# Reshaping an antibody interface against a PadR family regulator

Our starting design is an antibody Fv, a paired heavy and light variable domain, modelled against a PadR family transcriptional regulator from an unclassified Streptomyces. All structures and binding effects here are predictions rather than measurements, and they may be mistaken.

The target: MSGLRMTPQTEAVLKEMLQKPTQAHYGLTLGQAVDLRSGTIHPIMARLERAGILESFWEDPEEHAAAQPSRPRRRYYKFTTNGAEQARVAIADAYSRRSRRLGTKLAPSPSPGQ

The starting design: VH: QVQLQESGPGLVKPSETLSLTCTVSGGSINAPGVQWGWIRQPPGKGLEWIGSIDASGSTNYNPSLKSRVTISVDTSKNQFSLKMNSMTAADTAVYYCARAYEMRRARTGEILDIYFRYWGQGTLVTVSS VL: QSALTQPPSVSGAPGQRVAISCTGSSAFSIGDSDVHWYQQLPRTAPKLLIYGNNIRRSGVPDRFSGSQSGTSASLVITGLQPEDEADYFCQSYDPSLKAAVFGTGTKVTVL

Folding the sequences together gives this model.
């Protein structure tokens, strides 16, 4: 939670991934889902990985070799063991901060991890 | 394309040692990022992982079998082998060799997972007097 | 006792949907571990279908799909075909033991 800067674009990425929190995602499909270009989505994913919210792995080389048409090898991202819960907490905290800044009183989200 | 073929005796007497060899073709036994495994299947039953070995010679074994299993590599023949001591009727099974891909964390190289993309055809080993 | 439990059998008519569960035990919790799926046609070696919970191997029809939620994983076959009659196994990995763990297996029968 602390140390993660929560921009609207980062929040959108996390919300999209949280729809299927055990699934691996890669930049192209995730960027399309949240309307972000490669130059924006990859720095977000890298920051989330450094924060310990995500981990990444390279595509199986046999799948890459079989791709039609040929393409660069994909880097997949998934939540770490506690990453989905950390993401939910960070989203809730960002919502609370926005509500206080705008002078709107809103209840925080339900308990993290749900 | 990588192909694996098991070889060894189809019949083993109780208390004796099973010795199987897997010959790898279409690829190197020294390939990085993979493990070479043995999996068995008793007739009409499920799959049981026996153990695996990597290119460095590092082994991991099923804890329930570890005391009587040895897996080794012969790089000059592009083969890996299974020895299993003290065979009993309960060890009657089809024995498969297989190659597993190591799914690794990109930042650190830590192995997150393995899964078996290539399998041999299997060889039945019967333990009987 | 296997650390991953599957139903012994499921059945469906051609065109129907079947689902196969894979559930951890006290000996092994799926939790954050990925689940992989294998098809074993009669008298053949297992063949990888899905790895990493939901990633289909190249050449596997999209009527096969996988998912994982909490302590359970699922393989779903839609539009069931006669050639789908086979045994299906889930597999996961215990990183503390550095050990592959296979499920008990499910026979799919096409009616």
């Amino acid at each position: 939670m602390s140390g993660l800067r929560m921009t609207p674009q980062t929040e959108a990425v996390l919300k999209e991934m949280l729809q299927k929190p055990t699934q691996a995602h890669y930049g192209l499909t995730l960027g399309q889902a949240v309307d972000l270009r490669s130059g924006t989505i990859h720095p977000i994913m890298a920051r989330l990985e450094r924060a310990g919210i995500l981990e990444s792995f390279w595509e199986d080389p046999e799948e890459h070799a079989a791709a039609q048409p040929s393409r660069p090898r994909r880097r997949y991202y998934k939540f770490t063991t506690n990453g989905a819960e950390q993401a939910r907490v960070a989203i809730a905290d960002a919502y609370s901060r926005r509500s206080r800044r705008l002078g709107t009183k809103l209840a925080p989200s339900p308990s993290p991890g749900q | 394309q990588v192909q694996l073929q098991e070889s060894g005796p189809g019949l083993v007497k109780p208390s004796e040692t099973l010795s199987l060899t897997c010959t790898v073709s279409g690829g190197s036994i020294n390939a990085p990022g993979v493990q070479w495994g043995w999996i068995r299947q008793p007739p009409g039953k499920g799959l049981e992982w026996i153990g695996s070995i990597d290119a460095s010679g590092s082994t991991n074994y099923n804890p329930s079998l570890k005391s009587r299993v040895t897996i080794s590599v012969d790089t000059s023949k592009n083969q890996f082998s299974l020895k299993m001591n003290s065979m009993t009727a309960a060890d009657t099974a089809v024995y498969y060799c297989a190659r597993a891909y190591e799914m690794r964390r990109a930042r650190t190289g830590e192995i997150l997972d393995i899964y078996f993309r290539y399998w041999g055809q299997g060889t039945l080993v019967t333990v009987s007097s | 006792q296997s650390a991953l439990t599957q139903p012994p059998s499921v059945s469906g008519a051609p065109g129907q949907r079947v689902a196969i569960s894979c559930t951890g035990s006290s000996a092994f919790s799926i939790g954050d571990s990925d689940v992989h799926w294998y098809q074993q046609l009669p008298r053949t070696a297992p063949k990888l279908l899905i790895y990493g919970n939901n990633i289909r191997r190249s050449g596997v029809p999209d009527r096969f799909s996988g998912s994982q939620s909490g302590t359970s994983a699922s393989l779903v076959i839609t539009g069931l075909q006669p050639e789908d009659e086979a045994d299906y196994f889930c597999q996961s990995y215990d990183p503390s033991l550095k050990a592959a763990v296979f499920g008990t297996g499910t026979k799919v029968t096409v009616l």

Numbering runs sequentially along each chain, without an antibody numbering scheme. The heavy chain binds through CDR-H3, which lies along the target's strand from Glu55 to Trp58 and reaches an acidic patch formed by Asp60, Glu62 and Glu63. Heavy Arg99, Tyr115, Arg117 and Tyr118 meet that patch with salt bridges and hydrogen bonds. The light chain borders the same patch and extends to the target's Thr22, Gln23, Lys78 and Thr81.

At each step, we make a substitution in the best design so far, the incumbent, and compare the two.

## 1. Heavy Asn60Asp

With heavy Asn60Asp, the modelled interface deteriorates. This CDR-H2 position makes no lasting contact with the target as either asparagine or aspartate, so the contacts do not explain the result. Added negative charge might be unwelcome near an acidic site, but that is conjecture. We keep the starting design.

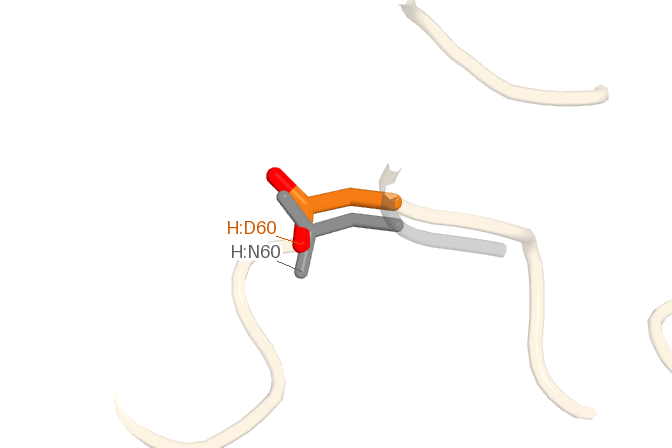
Heavy Asn60Asp, with the old side chain in gray and the new one in orange; target residues, blue in these close-ups, are too distant to appear here. These views use one predicted model apiece and draw its polar contacts as dashes; the text follows the consensus of the predictions, so the two can differ.

## 2. Heavy Ile114Val

Heavy Ile114Val leaves the modelled interface essentially unchanged. The position belongs to CDR-H3, but neither side chain engages the target consistently. Valine preserves the branched, nonpolar character of isoleucine, and the missing carbon seems to matter little. The incumbent stays.

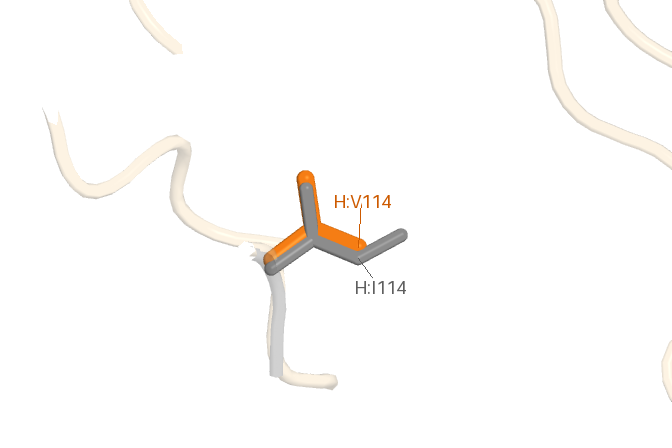
Heavy Ile114Val, with no target residue near enough to be drawn.

## 3. Heavy Arg99Lys

Next comes heavy Arg99Lys, and the modelled interface deteriorates sharply. Arginine at this CDR-H3 position forms a salt bridge with the target's Glu62, whereas lysine finds no stable partner. Nearby, heavy Tyr101 gives up its hydrogen bond to the target's Arg73 and engages Glu62, without rescuing the design.

Both side chains are positive, so charge alone is evidently insufficient. The carboxylate probably needs arginine's longer reach and its flat guanidinium group, which can donate several hydrogen bonds. We keep arginine.

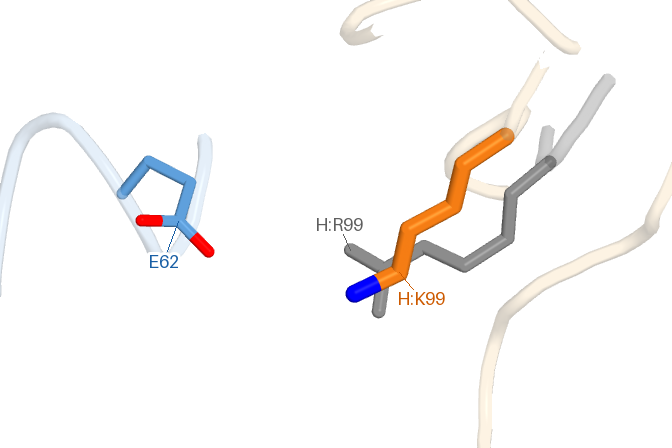
Heavy Arg99Lys beside the target's Glu62.

## 4. Heavy Arg104Gly

The substitution heavy Arg104Gly makes the modelled interface deteriorate severely. This CDR-H3 arginine only grazes the target's Ser56, Phe57 and Trp58, yet with glycine the model can no longer place the antibody with confidence.

Such faint contacts hardly account for the loss. Glycine allows much more backbone freedom, so it may loosen the loop that presents the neighbouring binding residues. The incumbent stands.

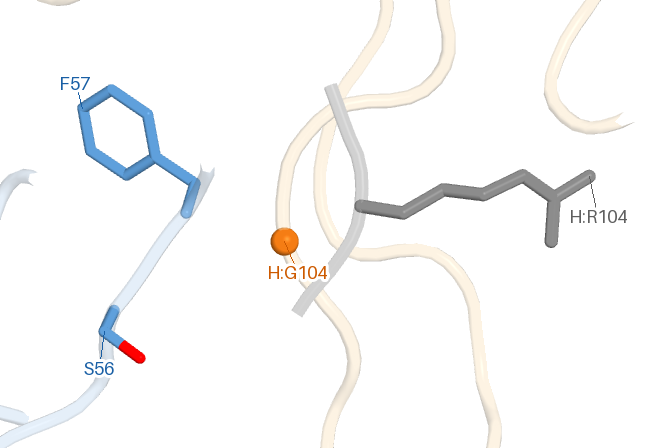
Heavy Arg104Gly near the target's Ser56 and Phe57.

## 5. Light Arg57Tyr

When we try light Arg57Tyr in CDR-L2, the modelled interface deteriorates. Old and new side chains alike just brush the target's Glu63. Elsewhere, heavy Arg117 gains a salt bridge to the target's Glu62, while light Tyr51 loses contact with the target's Asp60.

These shifts offer no clear cause. A positive charge beside the acidic patch may help even without a direct salt bridge, and tyrosine would remove that attraction. Arginine remains.

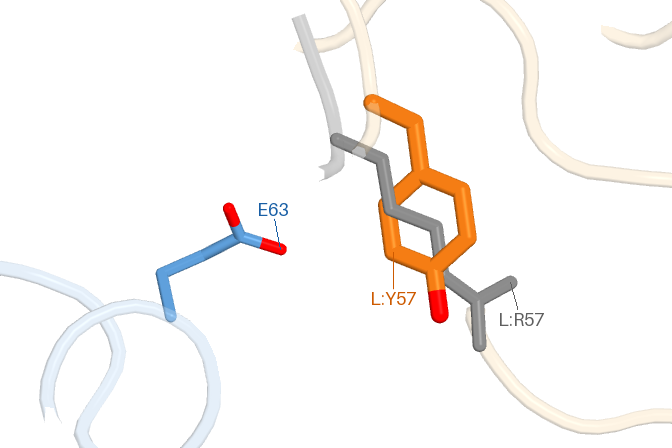
Light Arg57Tyr next to the target's Glu63.

## 6. Heavy Ala106Val

With heavy Ala106Val, the modelled interface improves. Alanine here in CDR-H3 makes a backbone-to-backbone hydrogen bond with the target's Ser56. Valine keeps that bond and also nestles against the target's Ser56, Phe57, Trp58 and Arg75. Next door, heavy Arg105 now rests against the target's Glu55, its salt-bridge partner.

The likely benefit is that valine covers surface that alanine's methyl group leaves open, while preserving the backbone pairing. Its branched side chain also suits an extended, strand-like conformation. This design becomes the incumbent.

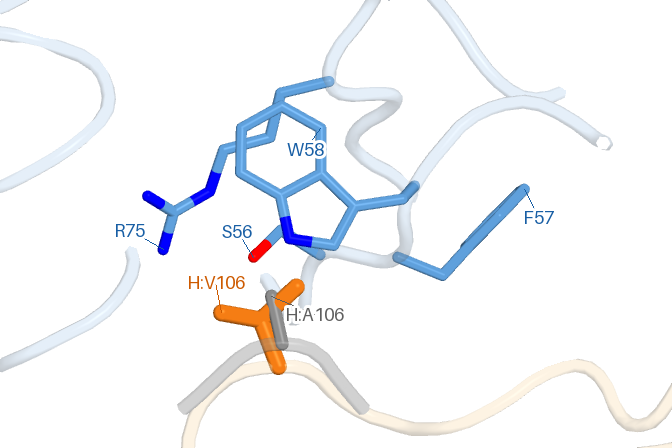
Heavy Ala106Val among the target's Ser56, Phe57, Trp58 and Arg75.

## 7. Heavy Tyr101Gln

After heavy Tyr101Gln, the modelled interface is about as good as before. The CDR-H3 tyrosine lies against the target's Asp60 and Pro61 and hydrogen-bonds to its Arg73. Glutamine retains only the Pro61 contact.

Other residues may compensate: heavy Arg117 settles against the target's Asp60, light Tyr51 bonds to that residue's backbone, and light Ser58 gains a hydrogen bond to the target's Glu63. The ring and its link to Arg73 appear dispensable, but with nothing gained, we keep tyrosine.

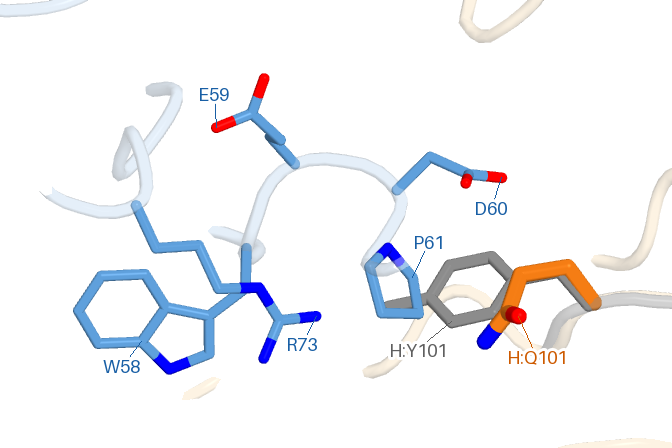
Heavy Tyr101Gln with the target's Trp58, Glu59, Asp60, Pro61 and Arg73.

## 8. Heavy Met103Ile

Heavy Met103Ile produces no appreciable change in the modelled interface. Both side chains sit against the target's Phe57, which suggests that this aromatic ring accepts either a flexible or a branched nonpolar partner from CDR-H3. Heavy Tyr101 gains a hydrogen bond to the backbone of the target's Trp58, and light Tyr51 slips off the target's Asp60. Methionine stays in the incumbent.

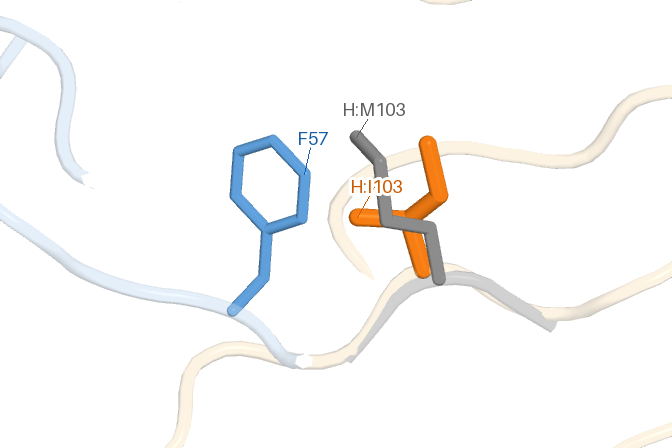
Heavy Met103Ile against the target's Phe57.

## 9. Heavy Val106Pro

We now make heavy Val106Pro, and the modelled interface deteriorates badly. Proline touches the same target residues as valine, namely Ser56, Phe57, Trp58 and Arg75, but the backbone hydrogen bond to Ser56 disappears. Heavy Arg105 and Leu112 also lose their close fit against the target's Glu55, and heavy Arg107 leaves the target's Glu49.

Proline has no amide hydrogen to donate, and its ring restricts the backbone. Covering this surface therefore seems useful only while the loop can still pair with the target's strand. We retain valine.

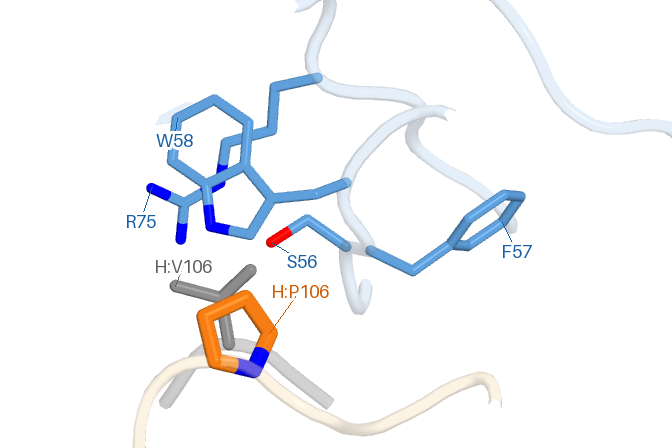
Heavy Val106Pro facing the target's Ser56, Phe57, Trp58 and Arg75.

## 10. Light Ile55Phe

The modelled interface improves with light Ile55Phe. In the incumbent, this CDR-L2 isoleucine leans on the target's Tyr76. Phenylalanine holds that contact and reaches the target's Ala24 too, although heavy Arg117 sits less snugly against the target's Glu63.

A longer nonpolar side chain plausibly fits this spot better than isoleucine, which branches close to the backbone. The comparison does not tell us whether the ring or the Ala24 contact is necessary. We carry phenylalanine forward, alongside heavy Val106.

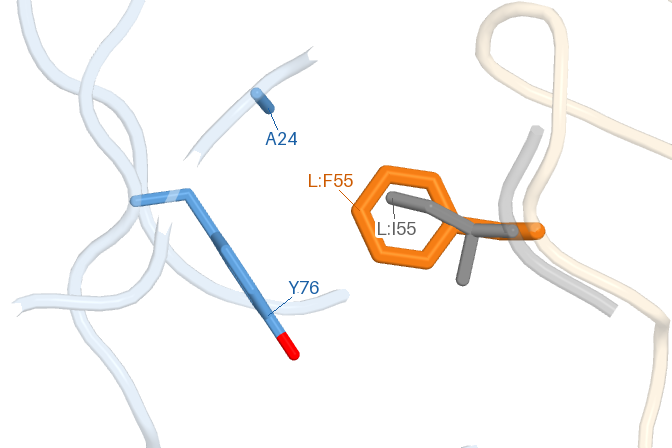
Light Ile55Phe beside the target's Ala24 and Tyr76.

## 11. Light Tyr51Asp

Under light Tyr51Asp, the modelled interface deteriorates steeply. This framework tyrosine rests against the target's Asp60 and Glu63, while aspartate holds on to neither. The disturbance spreads: light Asn53 loses its hydrogen bond to the backbone of the target's Thr22, and light Asn54 parts from the target's Gln23.

We have removed a broad contact surface and placed a negative charge near target carboxylates. Both probably hurt, though this substitution cannot separate them. The incumbent is unchanged.

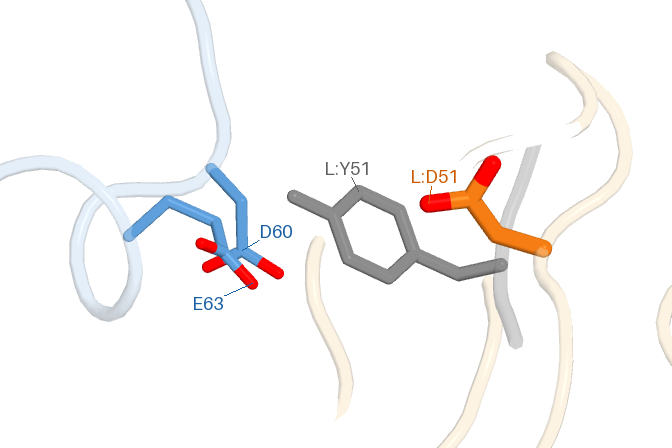
Light Tyr51Asp near the target's Asp60 and Glu63.

## 12. Heavy Tyr115Asn

For heavy Tyr115Asn, we see the modelled interface deteriorate by a wide margin. The CDR-H3 tyrosine hydrogen-bonds to the target's Asp60. Asparagine can also donate hydrogen bonds, but it appears too short to reach, and makes no persistent contact.

Heavy Tyr101 also loses touch with the target's Asp60, and heavy Arg117 loses its salt bridge to the target's Glu63. A new bridge from light Arg57 to the target's Glu62 does not make up the difference. Tyrosine may help organize this whole network, and we keep it.

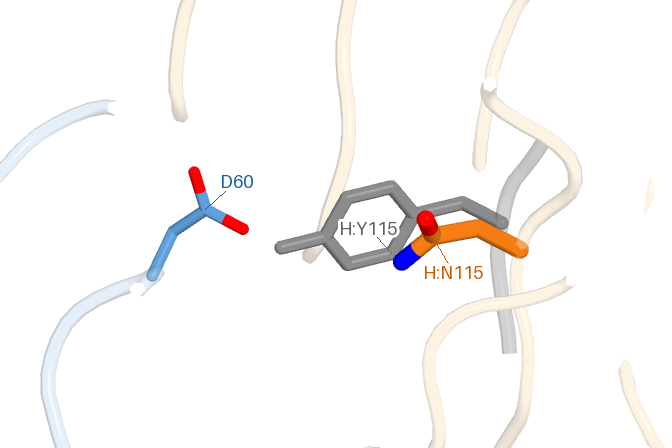
Heavy Tyr115Asn with the target's Asp60.

## 13. Light Phe55Met

With light Phe55Met, the modelled interface holds roughly level. Methionine stays against the target's Tyr76 but gives up its Ala24, and light Tyr51 loses contact with the target's Asp60.

This refines our reading of step 10: neither an aromatic ring nor the Ala24 contact seems required. What phenylalanine and methionine share is a long nonpolar side chain with no branch at the first carbon. Phenylalanine remains in the incumbent.

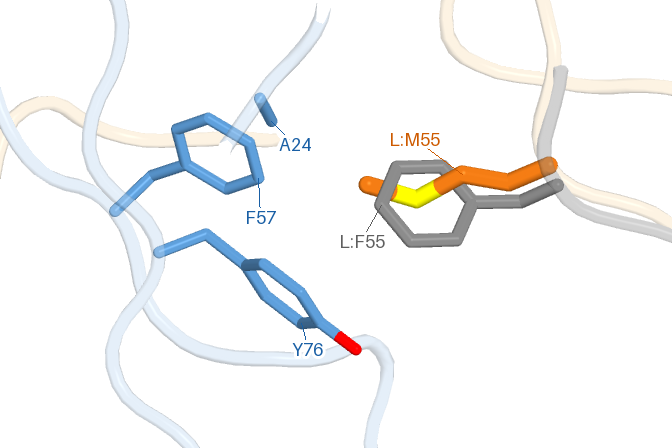
Light Phe55Met among the target's Ala24, Phe57 and Tyr76.

## 14. Light Ser58Ala

Light Ser58Ala makes little difference to the modelled interface. This CDR-L2 residue hydrogen-bonds to the target's Glu63 through its backbone, so alanine preserves the bond, and the serine hydroxyl appears unnecessary. Heavy Arg117 regains its close fit against the same glutamate, with no clear benefit. We keep serine.

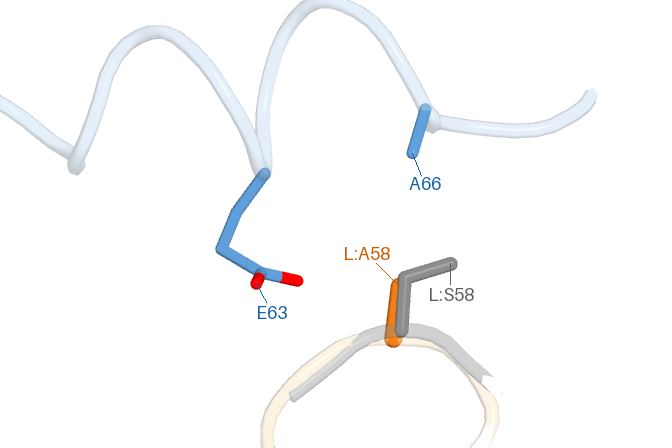
Light Ser58Ala alongside the target's Glu63 and Ala66.

## The resulting design and what the target favors

The best design carries heavy Ala106Val/light Ile55Phe. Its modelled interface improves greatly over the start, and the pose is predicted with confidence.

Its sequence: VH: QVQLQESGPGLVKPSETLSLTCTVSGGSINAPGVQWGWIRQPPGKGLEWIGSIDASGSTNYNPSLKSRVTISVDTSKNQFSLKMNSMTAADTAVYYCARAYEMRRVRTGEILDIYFRYWGQGTLVTVSS VL: QSALTQPPSVSGAPGQRVAISCTGSSAFSIGDSDVHWYQQLPRTAPKLLIYGNNFRRSGVPDRFSGSQSGTSASLVITGLQPEDEADYFCQSYDPSLKAAVFGTGTKVTVL

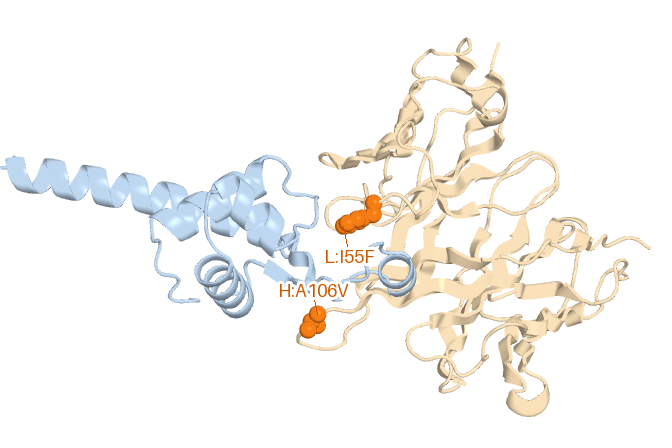
The whole final complex, with the target in pale blue, the antibody in pale orange, and heavy Val106 and light Phe55 as orange spheres.

At the target's acidic patch, the predictions favor long side chains that are positive or can donate hydrogen bonds: heavy Arg99 for Glu62, heavy Tyr115 for Asp60, and light Tyr51 lying across Asp60 and Glu63. Light Arg57 is also preferred over tyrosine. Heavy Arg117 and Tyr118 contribute contacts here, though neither is tested by substitution.

Along the target's strands, the predictions favor nonpolar coverage with backbone pairing intact. Heavy position 106 suits valine, which covers the surface while bonding to the target's Ser56. Light position 55 suits phenylalanine or methionine against the target's Tyr76, and heavy position 103 accepts methionine or isoleucine against its Phe57. Heavy positions 101 and 114 and light position 58 also allow some latitude.

The predictions argue against shortening heavy Arg99 or Tyr115, even to a residue with similar charge or hydrogen-bonding ability, and against aspartate at light position 51 or heavy position 60. They also disfavor glycine at heavy position 104 and proline at heavy position 106, probably because CDR-H3 must hold its shape and keep its backbone available to the target.